The target is a small peptidoglycan-associated lipoprotein from Bacillaceae: MKSFRFLLLASFMILTVSCSKTKAADDLMLDSSQKQVIFFTDESDYQNEAPYYDAIIELKKEFPDEMKKMKVITAAKAKKYYSTFELKGCPAILVLHQNRITAKVNGDASKDKIIEPLSKALRTGT

The starting design is an 80-residue minibinder: SKLLKILVQRLKKALKDTGDDEFVIVVGMFKRIVHKMKENGFDPEIIEREFDKIKYFVQDHEKIKEIIKEFRDEILERAQ

The predicted pose of the binder on its target:
Amino acid sequence: MKSFRFLLLASFMILTVSCSKTKAADDLMLDSSQKQVIFFTDESDYQNEAPYYDAIIELKKEFPDEMKKMKVITAAKAKKYYSTFELKGCPAILVLHQNRITAKVNGDASKDKIIEPLSKALRTGT
Amino acid sequence: SKLLKILVQRLKKALKDTGDDEFVIVVGMFKRIVHKMKENGFDPEIIEREFDKIKYFVQDHEKIKEIIKEFRDEILERAQ
């Protein structure tokens, strides 16, 4: 005797997982038609995040409009986004465009290792 | 140390009403200046270099530029 109810339970589990990711991202109020830079920072650890600060300053020189719109998420609020953006913690910086991550740097990195991928992402899609 | 804590708090209050997320960066850079003064004393060259980064970062915000200039001038005066 085969249980039809076992197949129904499997179907429900799949549907519920999809809804969780969409809800977490919606809190950022993102415009998917625009490139969005997001910086995740532990503001109490500003000295160890210095390469990210220096990279952001230089990126603003070349991409002033995009960096002016940058969202900054502090450690107290950042934790709920780690799964959504596949982050290990602060610091991290990423570019979103059309609901895709087009650049991401997370953790220890030199200034140039941050600028290179973000600059490429901010130029791409013209 | 008590003076430096007061300066950080005054800056946070001055930036609170801007609503721009990027000003978290400005507060962080200012805390970095405060830390460098604790390590190296009031070294005008180091202080000027770090404030130049902040000034450029907020170049589009005239009110914030004036606030940053005030803080720079106050700190450099004390370095003499």

The site combines a hydrophobic patch, formed by target F39, Y53, I56, I57 and V72, with polar and charged neighbours that include target Q47, D54, K60 and K61. The binder meets it mainly through helices 2 and 3.

All structures and outcomes here are computed, so each verdict reflects a predicted interface and no measured affinity. Each mutant is made from, and compared with, the best design so far, called the reference.

## Mutant 1: F57E

F57E, in helix 3, is predicted to destabilize the complex severely. The phenylalanine lies against target I56, I57 and K60 and has a backbone hydrogen bond with that lysine. With glutamate, the model finds no reliable binding arrangement, probably because a carboxylate is costly to bury against aliphatic side chains. The starting design remains the reference.

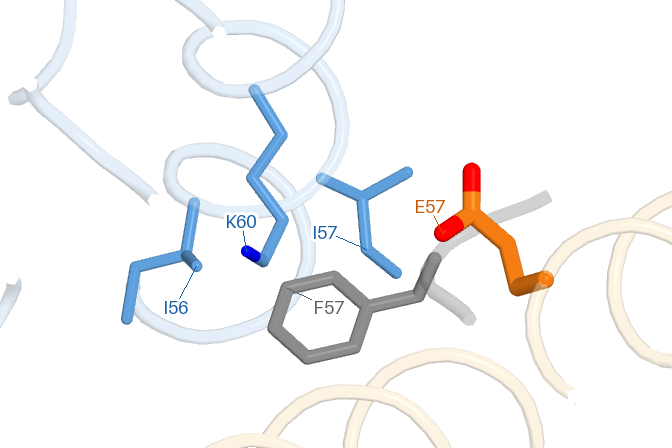
F57E beside target I56, I57 and K60, with the old side chain gray, the new one orange and the target's residues blue. In every panel, a dashed line is a polar contact in that particular model; the text counts only contacts that most of the models share.

## Mutant 2: G28I

G28I, in helix 2, leaves the expected affinity about the same. Glycine only grazes target Y46 and Y53, whereas isoleucine rests on target E43 and Y53. The binder shifts, however, separating its V24 from target T74 and its I25 from target Y53. The new packing seems to be paid for elsewhere, and the substitution is not kept.

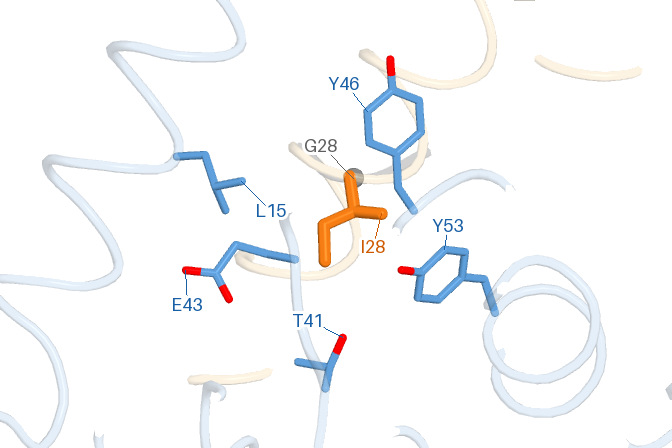
G28I with target L15, T41, E43, Y46 and Y53, the old binder superposed on the new pose.

## Mutant 3: H35S

By the model, the helix 2 mutant H35S is about as likely to bind as the reference. Histidine both hydrogen-bonds to target Q47 and packs against it. Serine preserves only the hydrogen bond, which suggests that a small polar group suffices and the ring adds little. Binder H35 stays.

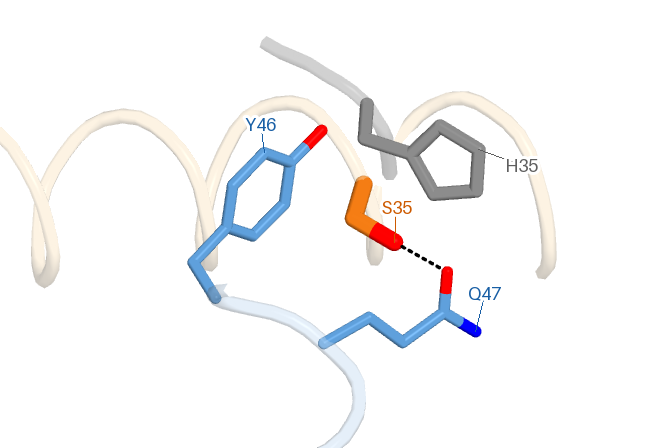
H35S next to target Y46 and Q47.

## Mutant 4: D21Q

D21Q, in helix 2, is expected to enhance affinity greatly. Aspartate sits against target K71 and V72, while glutamine only brushes V72. Elsewhere, binder V27 meets target E43 and binder Y56 meets target K60. That lysine loses its salt bridge with binder E22 and its packing with binder F57.

These exchanges do not readily explain so large a gain. One possibility is that a neutral amide is easier than a carboxylate to withdraw from water beside a valine. This mutant becomes the reference.

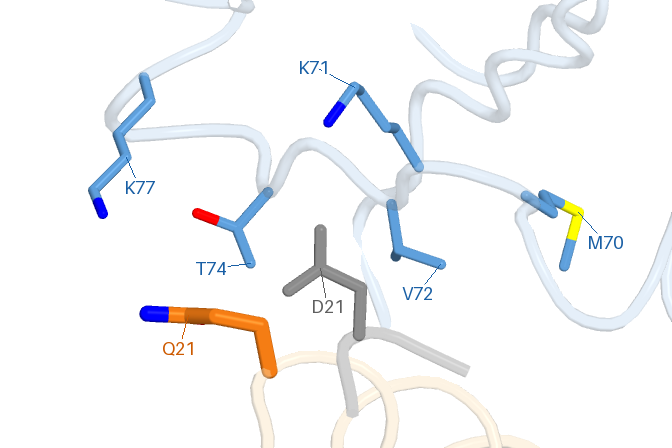
D21Q among target M70, K71, V72, T74 and K77.

## Mutant 5: F57Y

With F57Y, the design is far less likely to bind, by the model. In the new reference, the phenylalanine contacts target I56 and keeps its backbone hydrogen bond with target K60. Tyrosine retains both and adds packing against target I57 and K60, but binder V27, H35 and Y56 lose contact with target E43, Y46 and K60, respectively. The extra hydroxyl may be hard to accommodate without disturbing the wider interface. Phenylalanine stays.

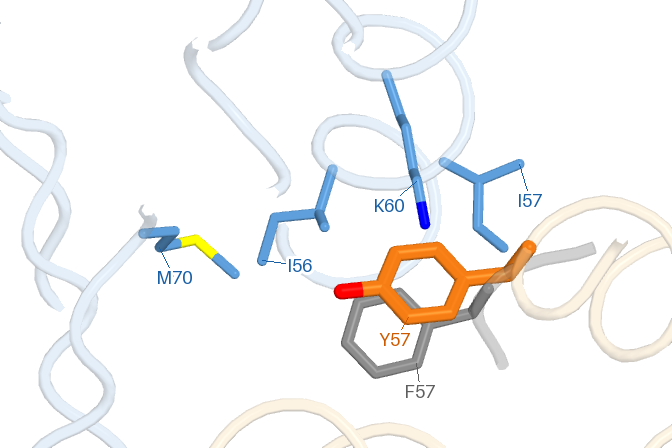
F57Y with target I56, I57, K60 and M70.

## Mutant 6: F57E

F57E, now on the D21Q background, is expected to reduce affinity sharply. The phenylalanine's contacts with target I56 and K60 again give way to a complex that cannot be modelled with confidence. The gain at binder position 21 apparently cannot offset replacing this ring with a charge, and the reference stands.

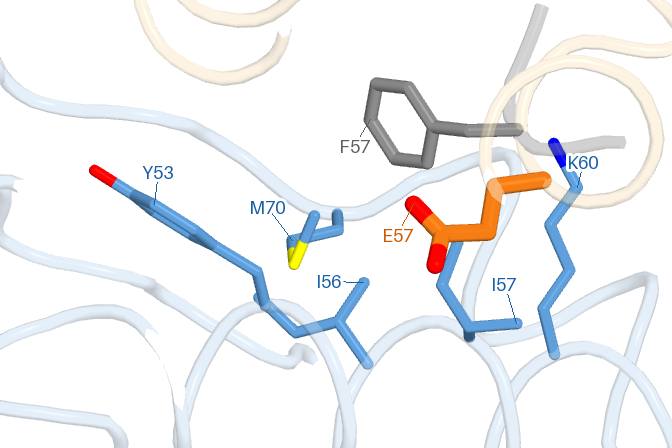
F57E superposed on the earlier design's pose, with target Y53, I56, I57, K60 and M70.

## Mutant 7: Y56R

The helix 3 substitution Y56R is predicted to destabilize the complex. Tyrosine lies along target K60 and K61, whereas arginine merely skims target I57, and binder V27 parts from target E43. An aromatic ring can cover the methylene groups of lysines, while a positive side chain may be repelled by their ammonium tips. Tyrosine is retained.

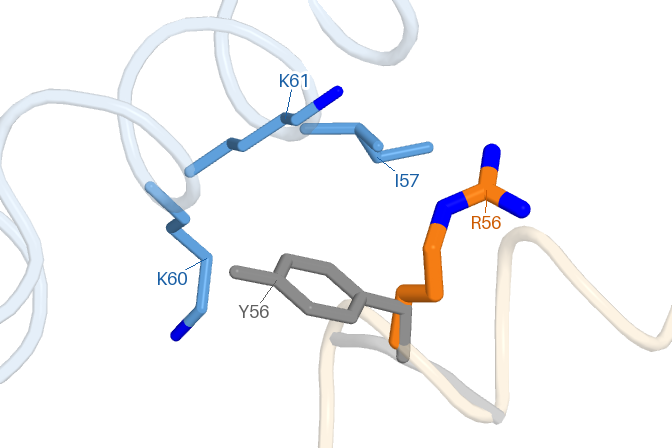
Y56R near target I57, K60 and K61.

## Mutant 8: I25M

I25M, in helix 2, makes binding less likely, by the model. Isoleucine touches target F39 and V72. Methionine keeps the first and trades the second for target Y53, I56 and M70, while binder V27 loses target E43. Wider reach need not mean a better fit: the longer, more flexible chain may crowd the patch or cost more to immobilize. The substitution is dropped.

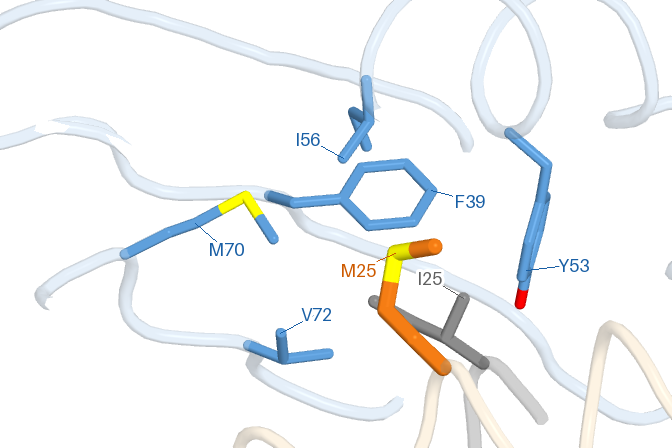
I25M against target F39, Y53, I56, M70 and V72.

## Mutant 9: I25F

I25F is predicted to destabilize the complex strongly. Like methionine, phenylalanine reaches target F39, Y53, I56 and M70 and gives up V72. Binder V27 again leaves target E43, although binder F57 regains packing with target K60. Together, the two mutants suggest limited room at this position, with a rigid ring harder to fit than a flexible chain. Isoleucine remains.

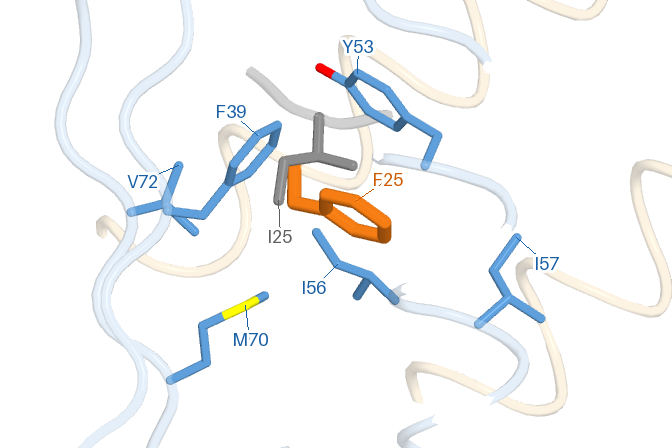
I25F against target F39, Y53, I56, I57, M70 and V72.

## Mutant 10: K12L

A large reduction in affinity is expected from K12L, in helix 1. Lysine makes only glancing contact with target E43, and leucine has no persistent partner on the target. Yet the binder moves: its Q21 gains a hydrogen bond to the backbone of target M67 and packing with target M70, while its I25, V27 and Y56 lose target V72, E43 and K60, respectively.

The lysine's charge may help orient the binder, but its slight contact does not explain the size of the effect. The reference is unchanged.

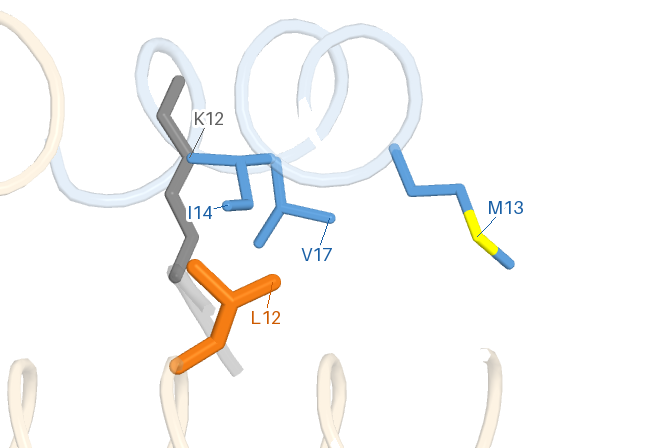
K12L with target M13, I14 and V17, the old binder superposed on the new pose.

## Mutant 11: D60Q

D60Q, in a binder loop, is expected to reduce affinity. Aspartate forms a salt bridge with target K68, and neutral glutamine finds no lasting contact. Binder M29 also loses target I57, and binder F57 exchanges its backbone hydrogen bond with target K60 for packing. Binder E22 gains a salt bridge with target K60 and contact with target M70, apparently without making up the loss. The loop's charge pair probably helps, and aspartate is kept.

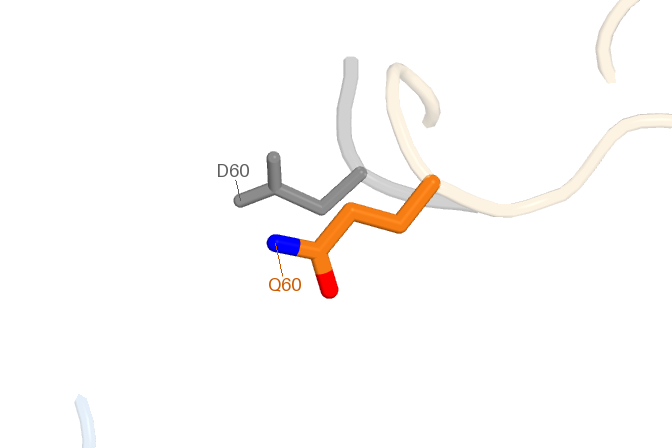
D60Q with the old binder superposed on the new pose and no target residue near enough to draw.

## Mutant 12: F57T

By the model, the F57T mutant is much less likely to bind. Phenylalanine holds against target I56 and hydrogen-bonds through the backbone with target K60, but threonine yields no dependable pose. Since threonine is neutral, charge alone cannot explain this position's sensitivity. The glutamate, tyrosine and threonine results all fit a need for a large, wholly nonpolar side chain. Binder F57 stays.

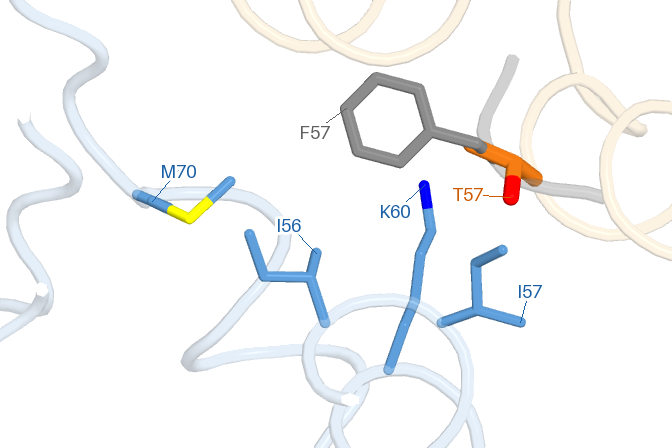
F57T beside target I56, I57, K60 and M70.

## Mutant 13: G28S

G28S is predicted to destabilize the complex. Glycine lies lightly against target E43, Y46 and Y53, and serine settles on Y53. Binder V27, H35 and Y56 lose target E43, Y46 and K60, respectively, while binder E22 and F57 gain contacts with that lysine. Because the larger isoleucine is tolerated in the starting design, size alone is an unlikely cause, and a partly buried hydroxyl may be the difficulty. Glycine is retained.

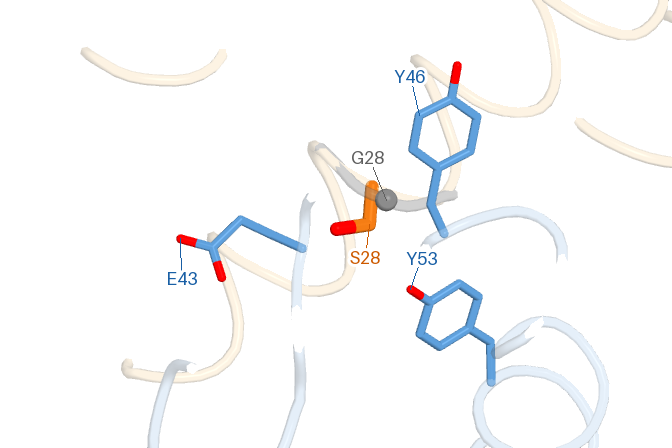
G28S with target E43, Y46 and Y53.

## Mutant 14: K31L

In helix 2, K31L is expected to reduce affinity. Both side chains rest on target Y46, but in the mutant binder V27 loses target E43 and binder F57 gains packing with target K60. The local packing offers no clear explanation, although removing a positive charge near acidic target E43 could account for the decline. The substitution is not carried forward.

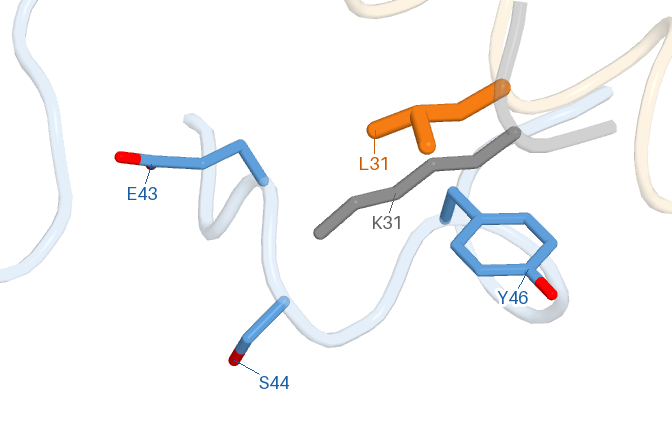
K31L near target E43, S44 and Y46.

## Mutant 15: K31R

K31R has no appreciable effect on the predicted stability of the complex. Arginine preserves lysine's contact with target Y46 and adds packing and a salt bridge with target E43. Set beside the leucine result, this suggests that either long, positive side chain serves. The salt bridge may gain little because both partners must shed water. The reference keeps lysine.

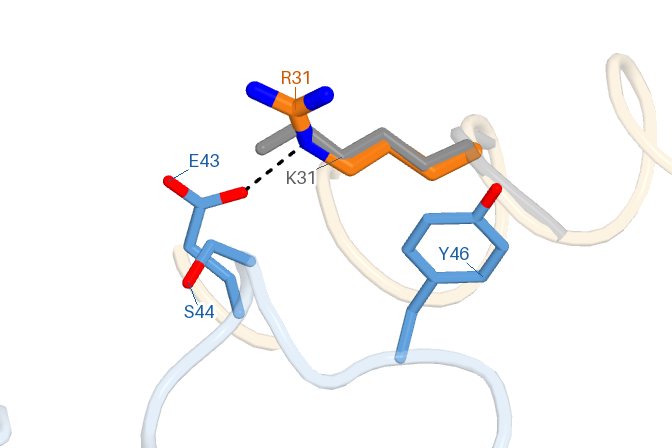
K31R near target E43, S44 and Y46.

## Mutant 16: M29V

M29V, in helix 2, is predicted to stabilize the complex. Methionine presses on target Y53 and I57, which valine scarcely reaches. Binder V24 loses target T74, and binder I25 loses target F39 and V72. Meanwhile, binder Q21 gains hydrogen bonds to the backbone of target M67, K68 and M70. The shorter side chain may let the helix settle where the glutamine can make these bonds. This mutant becomes the reference.

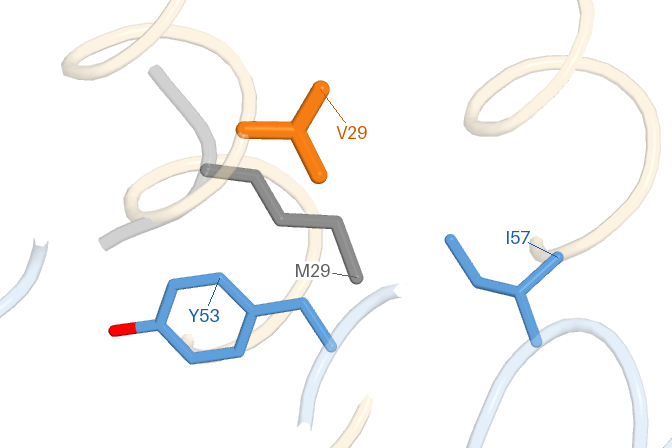
M29V facing target Y53 and I57.

## The resulting design

The best design overall carries D21Q/M29V. Its interface is modelled with confidence, and it is far more likely to bind than the starting design, by the model.

Its sequence is: SKLLKILVQRLKKALKDTGDQEFVIVVGVFKRIVHKMKENGFDPEIIEREFDKIKYFVQDHEKIKEIIKEFRDEILERAQ

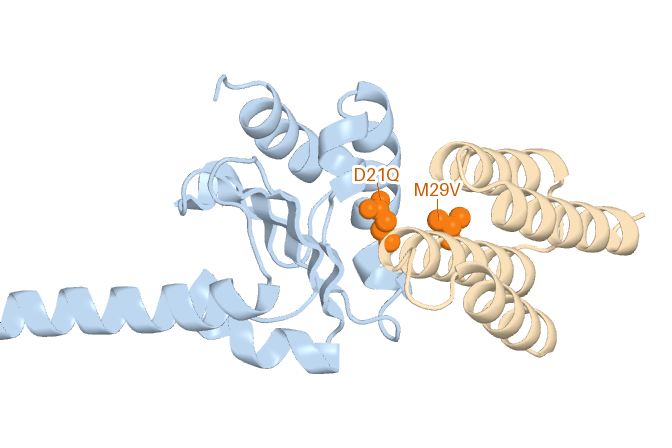
The whole final complex, with the target pale blue, the binder pale orange and the D21Q/M29V side chains as orange spheres.

## What the target wants

At the hydrophobic patch, the predictions favor fit over bulk. Binder F57 covers target I56, I57 and K60, and binder I25 ends up against target Y53, I56 and I57. At binder position 29, compact valine is preferred to methionine.

Around this core, they favor a neutral amide at binder position 21 to bond with the target backbone, and tyrosine at 56 beside target K61. Binder position 31 suits a long, positive side chain, while 35 accepts histidine or serine as a partner for target Q47. Binder K12 and D60 are best left charged. Binder R32 and K53 form salt bridges with target D54, though no mutant tests their importance.

The predictions disfavor polar replacements for binder F57, even tyrosine, as well as longer or bulkier side chains at 25, serine at 28, leucine at 31 and arginine at 56 beside the target's lysines.